# Antibody variants against a Streptomyces DUF5133 protein

The target is a DUF5133 domain-containing protein from Streptomyces.

Target sequence: MITPQPQILRALLARYADARIMQFENDTAANRSVLDDIAYTLCVTTGTCGIEEALATADDFLAGQQRAARAPRLSAPDTTPVSPTLAA

Starting antibody Fv, numbered sequentially along each chain: VH: QVQLVQSGAEVKKPGASVKVSCKAFGYTYINLQIHWVRQAPGQGLEWVGWIFLETGYTNYAQKFQGRVTMTRDTSISTAYMELSRLRSDDTAVYYCARVNPLERAFDIWGQGTMVTVSS VL: DIQMTQSPSSVSASVGDRVTIACRASESIGKKLNWYQQRPGKAPQLLIYAASNLQSGVPSRFSGSGSGTDFTLTINSLQPEDFATYYCQQLNPQYATFGGGTKLEIK

A model of the two together, with the target as the first chain:
Amino acid sequence: MITPQPQILRALLARYADARIMQFENDTAANRSVLDDIAYTLCVTTGTCGIEEALATADDFLAGQQRAARAPRLSAPDTTPVSPTLAA
Amino acid sequence: QVQLVQSGAEVKKPGASVKVSCKAFGYTYINLQIHWVRQAPGQGLEWVGWIFLETGYTNYAQKFQGRVTMTRDTSISTAYMELSRLRSDDTAVYYCARVNPLERAFDIWGQGTMVTVSS
Amino acid sequence: DIQMTQSPSSVSASVGDRVTIACRASESIGKKLNWYQQRPGKAPQLLIYAASNLQSGVPSRFSGSGSGTDFTLTINSLQPEDFATYYCQQLNPQYATFGGGTKLEIK
């Protein structure tokens, strides 16, 4: 199972949000192409088949990473380790 | 314009491995997903898997799990497919193809690489 | 995984005929269905994407229709260069599945 690097996922989400705004404000073939490209990339990266699932999966993953990064561990719970991160 | 150019034909004995390359021309590679598809003589198209060139992420058809490895070299815009423990029914033409994210289809195909496995 | 069933496996027809090829998905795929043409000895080429959109350069005698599980490719006024094998394909971000193919032979 491939687990994406959080920073890659955050960058993709930011780019997706920007592309949505650009397409909404200026409906062109170029802006649609960028939006569709990022949406597809999010689906591939999150192991999902639709953009709504991809966004939800990304948010859940990042929320878990944020929680782990903020709290020092007094004892390590038995959690599934995150797989090695593939470079961007 | 995007082109995919594959390595040349290979003849292998059973038990060997083969590594086929697919070089992309005319593409900026942040979002290049390369799929591999094979076709045995007189048969249909069979999906093998994909690699996402920028990240190296992969997904393989269950039939090929444990025998196929897909890698890439982003500095030369090249994807690779390696198939190990070859047997005669791996004889096929192996194609690479890219996904166009807008169309969600394989709009560009490599020319194919014939791999022959025989004693 | 999604299975694609294509029929007929072969068809023989004359120049000028109308030919229809069917493709059925094992579950709804919306309009995420592509058609490819493969001429003998050549790589497949994209013909139709998203069920009904012709790829650039594809003659208007080709058309696609369908949604959900049932899809068709229609060739109006068959030409000699249409002798080929045709494949339907579902494609989602995680995997692709091809139909078994339909070999079109010109009488």

Every structure here, and every gain, loss or tie, is estimated by computation rather than measured.

## Heavy p.Ile30Thr/p.Gln33Lys

Q: How does a candidate with threonine and lysine at these CDR-H1 positions fare?

A: It is expected to be a weaker binder, so the start remains the working design. Heavy Ile30 only grazes target Arg15, while heavy Gln33 lies against target Tyr40 and hydrogen-bonds to it. The candidate cannot be placed reliably, and neither change can be blamed alone.

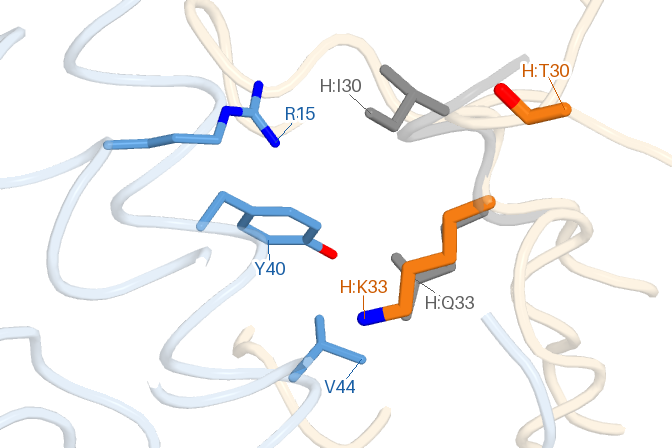
Heavy p.Ile30Thr/p.Gln33Lys laid onto the earlier pose, with old side chains gray, new ones orange, and target Arg15, Tyr40 and Val44 blue. Here and below, any dashes link polar atoms that lie close in one sampled model; some don't hold up in repeat predictions, and the text doesn't count them.

## Heavy p.Phe52Trp

Q: What does enlarging this CDR-H2 ring do?

A: It is predicted to destabilize the complex. Heavy Phe52 rests on target Thr41. Tryptophan may be too bulky there, though its own contacts are uncertain.

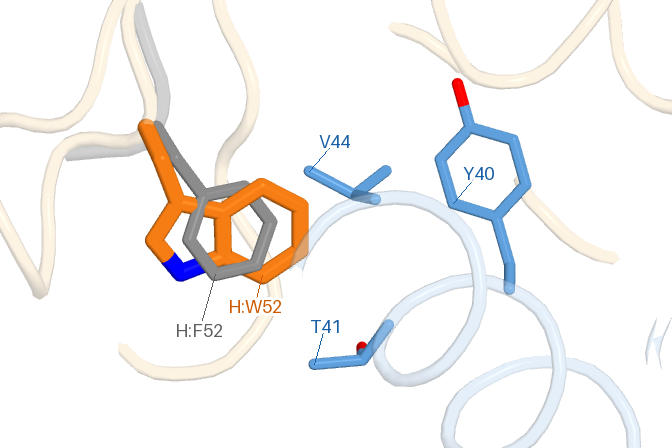
Heavy p.Phe52Trp on the earlier pose, with target Tyr40, Thr41 and Val44.

## Heavy p.Tyr57Val/light p.Pro93Phe

Q: What if CDR-H2 loses an aromatic ring while CDR-L3 gains one?

A: The candidate comes out behind in the prediction. Heavy Tyr57 covers target Ile2 and Pro4, and light Pro93 nestles among target Tyr40, Cys43, Val44 and Cys49. Either nonpolar fit could suffer, but no dependable model shows the new contacts.

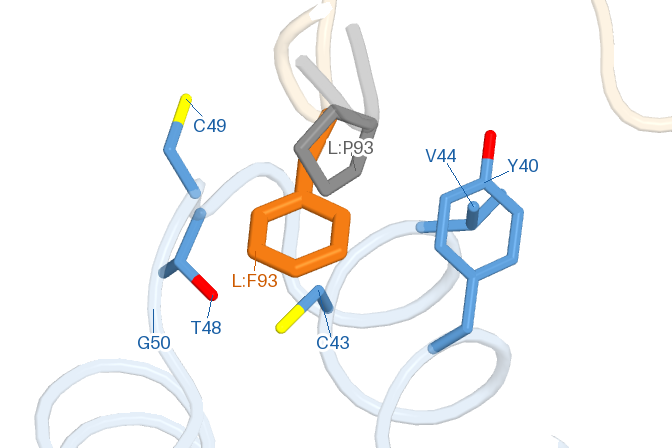
Light p.Pro93Phe on the earlier pose, with target Tyr40, Cys43, Val44 and Cys49.

## Heavy p.Asn31Phe

Q: How does phenylalanine compare with asparagine in CDR-H1?

A: This candidate is expected to be a weaker binder. Heavy Asn31 hydrogen-bonds to target Asp37 and Thr41, which a phenylalanine side chain cannot do. That may be the cost in this setting, where the ring's placement is unresolved.

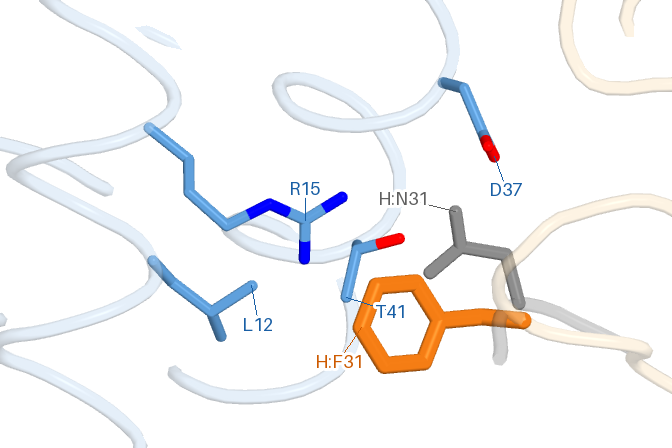
Heavy p.Asn31Phe on the earlier pose, with target Leu12, Arg15, Asp37 and Thr41.

## Heavy p.Pro101Met

Q: What happens when methionine replaces proline in CDR-H3?

A: The change is predicted to destabilize the complex. Heavy Pro101 sits against target Asp37 and Tyr40, a helical turn apart. Its rigid ring may hold the loop in shape, and flexible methionine yields no trustworthy arrangement.

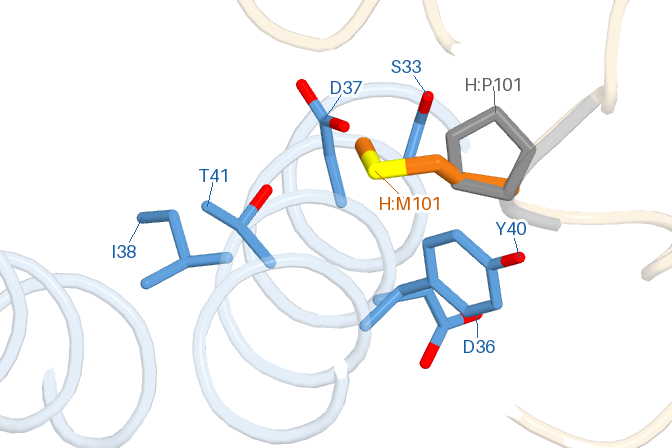
Heavy p.Pro101Met on the earlier pose, with target Asp36, Asp37 and Tyr40.

## Heavy p.Arg104Leu

Q: What follows from swapping this CDR-H3 arginine for leucine?

A: The candidate comes out behind in the prediction. Heavy Arg104 lies against target Tyr40. Leucine's contacts are unknown, but it lacks the reach and flat, charged tip that may suit that ring.

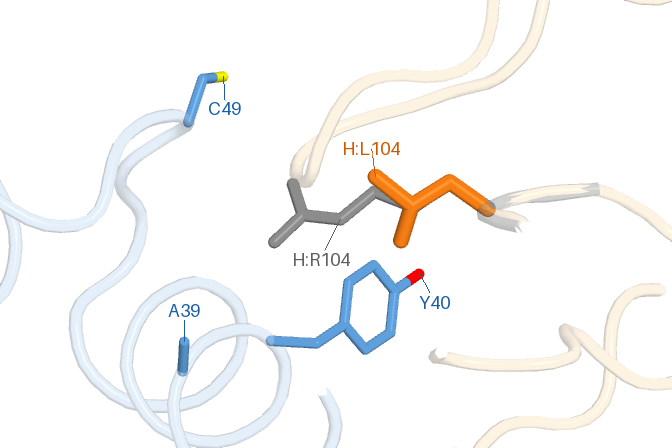
Heavy p.Arg104Leu on the earlier pose, with target Ala39, Tyr40 and Cys49.

## Heavy p.Asn31Phe/p.Phe52Ile

Q: How does the CDR-H1 phenylalanine fare alongside isoleucine in CDR-H2?

A: The pair comes out ahead in the prediction, and both changes enter the working design. Heavy Phe31 gives up asparagine's side-chain hydrogen bonds but spreads over target Leu12, Arg15, Asp37, Ile38 and Thr41, with a backbone hydrogen bond to Asp37. Heavy residue 52 moves from target Thr41 to Val44. Heavy Glu54 also gains a salt bridge to target Arg15, while heavy Leu102 draws back from target Asp36.

Since heavy Phe31 alone falls behind, heavy Ile52 matters in this pairing, perhaps by letting the loops settle differently. It is not tested by itself.

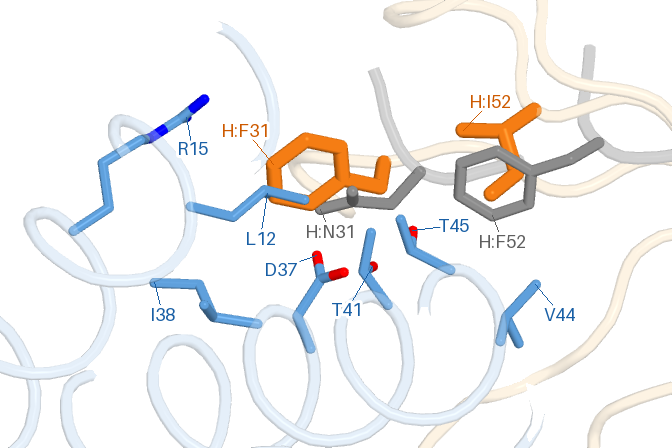
Heavy p.Asn31Phe/p.Phe52Ile, with target Leu12, Arg15, Asp37, Ile38, Thr41 and Val44.

## Heavy p.Ile52Ala/p.Arg104Trp

Q: What comes of alanine in CDR-H2 together with tryptophan in CDR-H3?

A: The candidate is expected to be a much weaker binder. Heavy Ile52 touches target Val44, and heavy Arg104 now both meets target Tyr40 and hydrogen-bonds to the backbone of target Cys49. Either loss could matter, and the candidate's position is too uncertain to say more.

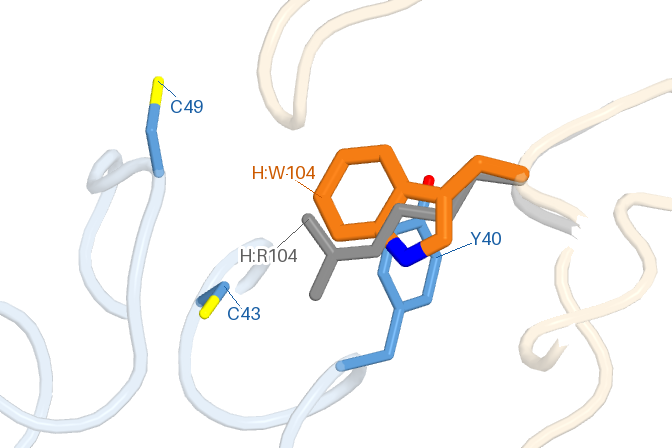
Heavy p.Arg104Trp on the earlier pose, with target Tyr40, Cys43 and Cys49.

## Heavy p.Val99Trp

Q: What is the effect of a large ring at the base of CDR-H3?

A: It is predicted to destabilize the complex greatly. Compact heavy Val99 already reaches target Tyr40, so tryptophan probably crowds it, although no reliable structure confirms this.

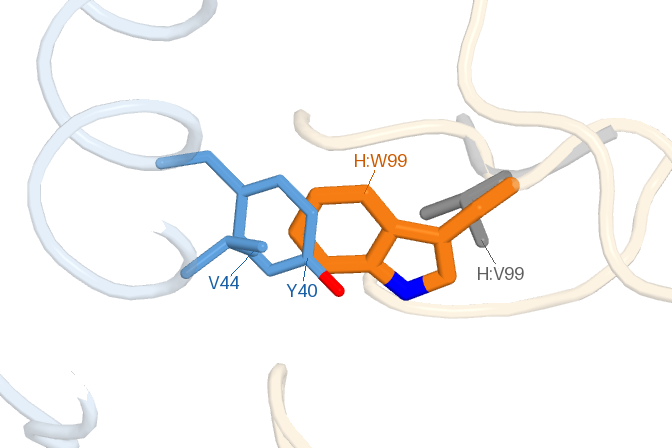
Heavy p.Val99Trp on the earlier pose, with target Tyr40 and Val44.

## Light p.Pro93Glu

Q: How does a negative charge in CDR-L3 fare?

A: It comes out far behind in the prediction. Light Pro93 contacts target Val44, Thr48 and Cys49, an uncharged patch. With glutamate the binding geometry is unclear; burying a charge and loosening the loop are both plausible costs.

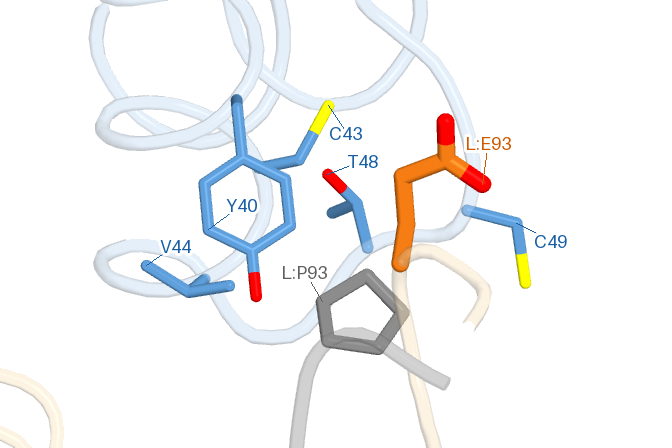
Light p.Pro93Glu, with target Tyr40, Cys43, Val44, Thr48 and Cys49.

## Heavy p.Phe31Ile

Q: What if this CDR-H1 residue stays hydrophobic but has no ring?

A: A much weaker binder is expected. Heavy Phe31 spans target Leu12 and Arg15 on one helical stretch and Asp37, Ile38 and Thr41 on another. Isoleucine, branched close to the backbone, may fit this space poorly, and it gives no credible docking.

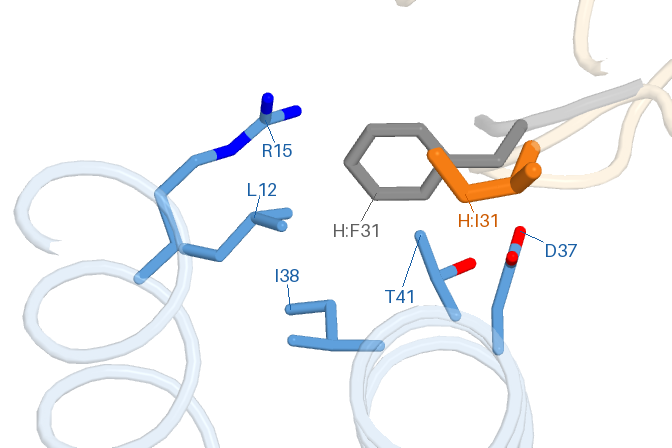
Heavy p.Phe31Ile on the earlier pose, with target Leu12, Arg15, Asp37, Ile38 and Thr41.

## Heavy p.Val99Ala/p.Pro101Leu

Q: What happens when one CDR-H3 side chain shrinks and another grows?

A: The pair is predicted to destabilize the complex severely. Heavy Val99 and Pro101 both touch target Tyr40, and the proline also meets target Asp37. The new contacts are undetermined. A disturbed fit around the tyrosine is plausible, but cannot be assigned to either change.

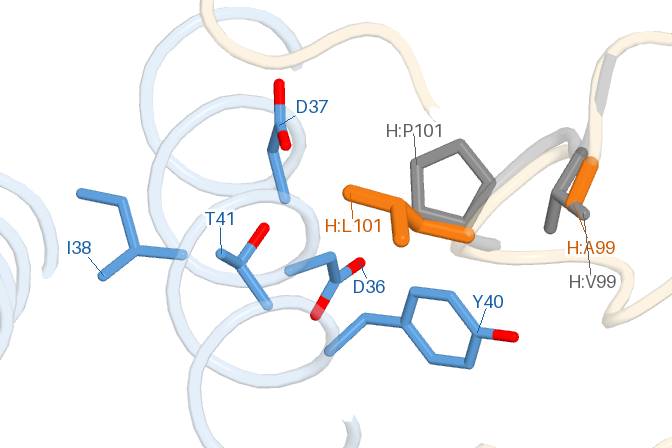
Heavy p.Val99Ala/p.Pro101Leu on the earlier pose, with target Asp36, Asp37 and Tyr40.

## Heavy p.Leu102Ser

Q: How does serine compare with leucine in CDR-H3?

A: It is predicted to stabilize the complex and joins the working design. Heavy Leu102 only brushes target Asp36, whereas serine sits against it and forms a hydrogen bond. A small hydroxyl group is probably a better partner for that carboxylate than a hydrocarbon is.

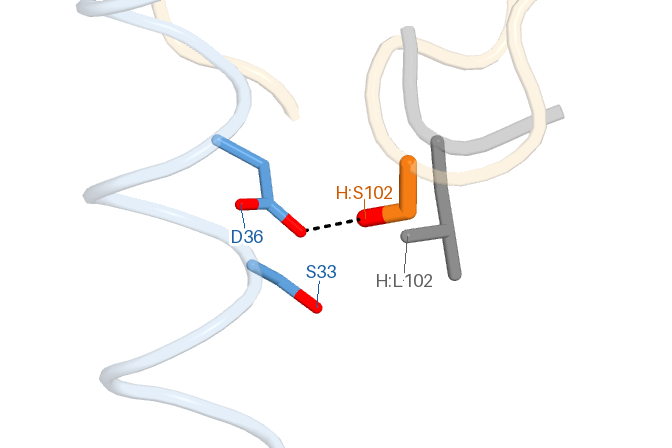
Heavy p.Leu102Ser, with target Ser33 and Asp36.

## Heavy p.Phe31Ser

Q: What does serine do in place of the CDR-H1 phenylalanine?

A: It comes out about level in the prediction, and the working design keeps heavy Phe31. Serine loses the ring's packing against target Leu12, Arg15, Asp37 and Thr41, but keeps the backbone bond to Asp37 and adds a hydrogen bond to Thr41. Heavy Gln33 also regains its bond to target Tyr40. These polar contacts may offset the lost packing.

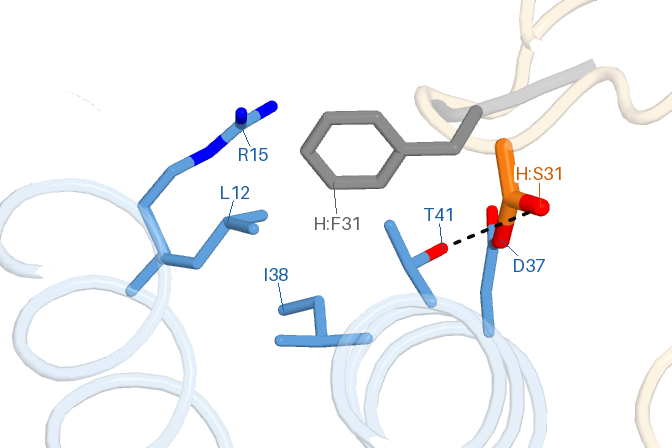
Heavy p.Phe31Ser, with target Leu12, Arg15, Asp37, Ile38 and Thr41.

## Heavy p.Phe31Tyr

Q: What follows from adding a hydroxyl to that ring?

A: The candidate is expected to be a much stronger binder and becomes the working design. Heavy Tyr31 keeps the contacts with target Leu12, Arg15 and Thr41 and the backbone bond to Asp37. Its packing shifts from target Asp37 to Ile38, and it adds a hydrogen bond to Arg15. Heavy Tyr27 also gains one to target Ser33. Tyrosine seems to suit this mixed surface by combining broad packing with a polar tip.

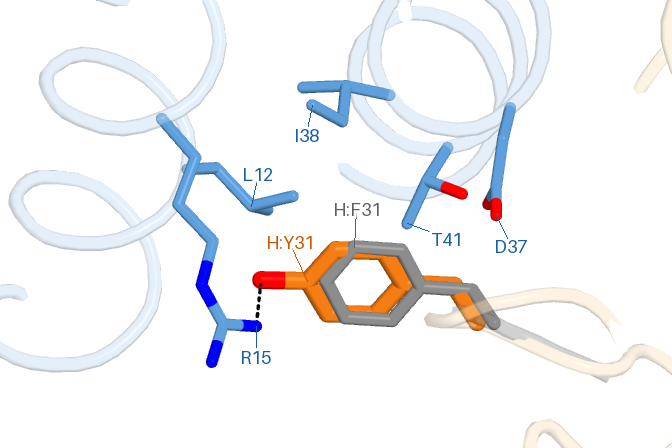
Heavy p.Phe31Tyr, with target Leu12, Arg15, Asp37, Ile38 and Thr41.

## Heavy p.Ile30His

Q: How does histidine fare at the neighboring CDR-H1 position?

A: It comes out far behind in the prediction. Heavy Ile30 bonds through its backbone to target Asp37, while histidine holds no consistent contact. Heavy Tyr27 loses its bond to target Ser33 and heavy Ser102 its packing against target Asp36, although heavy Gln33 and Ile52 gain contacts. The isoleucine side chain may therefore act indirectly, by positioning the loop.

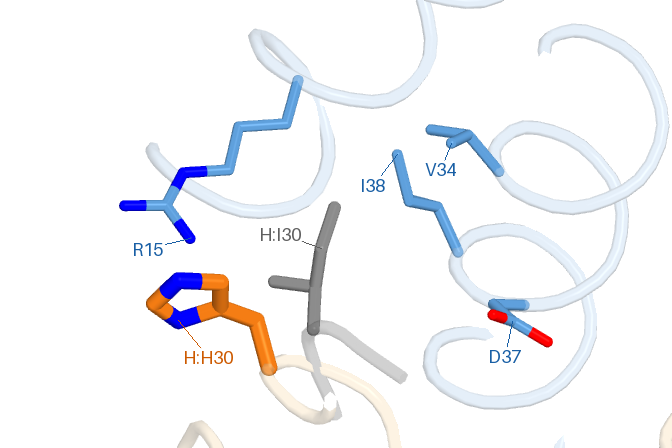
Heavy p.Ile30His, with target Arg15, Val34, Asp37 and Ile38.

## Heavy p.Tyr29Asn

Q: What happens when a small amide replaces this CDR-H1 tyrosine?

A: The change is predicted to destabilize the complex sharply. Heavy Tyr29 leans on target Asp37, and asparagine hydrogen-bonds to it instead. Heavy Tyr27 switches from target Ser33 to Asp37, while heavy Ile30 and Tyr31 lose their backbone bonds to that aspartate. The new side-chain bonds apparently cannot replace the backbone's grip.

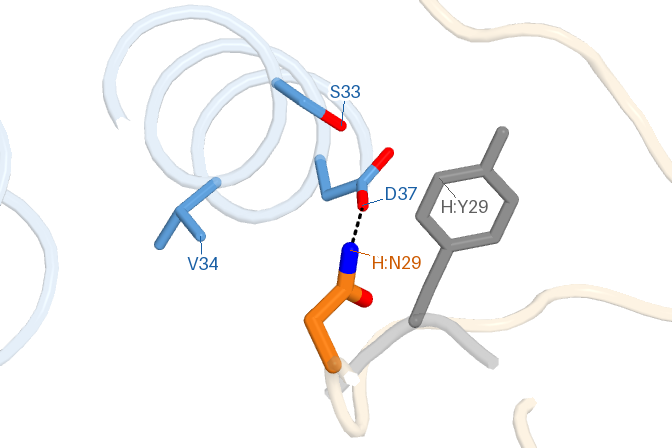
Heavy p.Tyr29Asn, with target Ser33, Val34 and Asp37.

## Heavy p.Gln33Ile

Q: How does nonpolar isoleucine compare with this CDR-H1 glutamine?

A: The candidate is expected to be a weaker binder. Heavy Gln33 scarcely reaches target Tyr40 and Val44, and isoleucine packs against both. However, heavy Tyr27 loses its bond to target Ser33, and heavy Tyr29 and Ile30 lose their contacts with target Asp37. The local gain may pull the rest of the loop out of position.

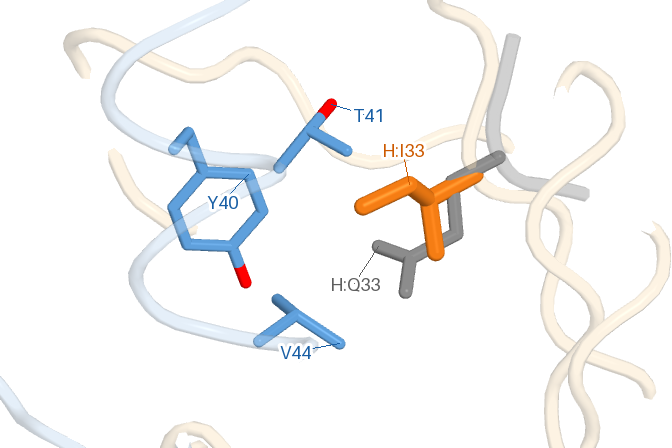
Heavy p.Gln33Ile, with target Tyr40, Thr41 and Val44.

## Heavy p.Asn31Tyr/p.Phe52Ile/p.Leu102Ser

The best design overall carries these three changes. It comes out far ahead of the start in the prediction, with a confidently modelled interface.

Final sequence: VH: QVQLVQSGAEVKKPGASVKVSCKAFGYTYIYLQIHWVRQAPGQGLEWVGWIILETGYTNYAQKFQGRVTMTRDTSISTAYMELSRLRSDDTAVYYCARVNPSERAFDIWGQGTMVTVSS VL: DIQMTQSPSSVSASVGDRVTIACRASESIGKKLNWYQQRPGKAPQLLIYAASNLQSGVPSRFSGSGSGTDFTLTINSLQPEDFATYYCQQLNPQYATFGGGTKLEIK

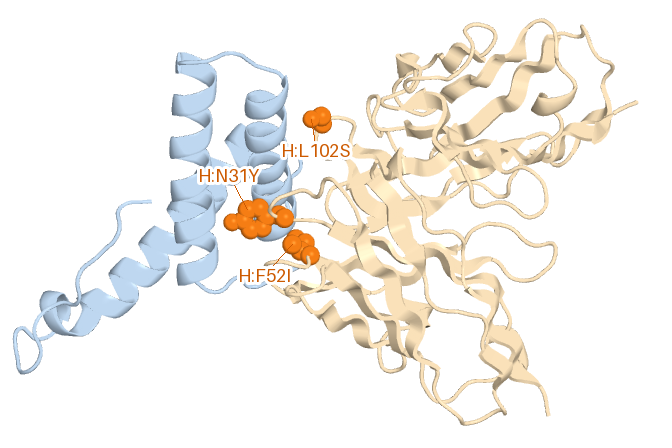
The whole final complex, with the target pale blue, the binder pale orange and side chains that differ from the start as orange spheres.

The predictions favor a binder that grips the target helix from Ser33 to Thr45. At heavy position 31 they favor tyrosine, which packs between helices and bonds to target Arg15, accompanied by isoleucine at heavy 52. Heavy Tyr29 and Ile30 appear to keep the CDR-H1 backbone on target Asp37, and small, polar heavy Ser102 suits target Asp36.

Around target Tyr40, they favor keeping compact heavy Val99, rigid Pro101 and long, charged Arg104. Light Pro93 covers target Cys43, Val44 and Cys49, while aromatic heavy Trp50 and Tyr57 reach the target's N-terminal residues. The predictions argue against tryptophan at heavy 52 or 99, isoleucine at heavy 31, glutamate at light 93, and local contacts gained at the expense of the backbone bonds to target Asp37.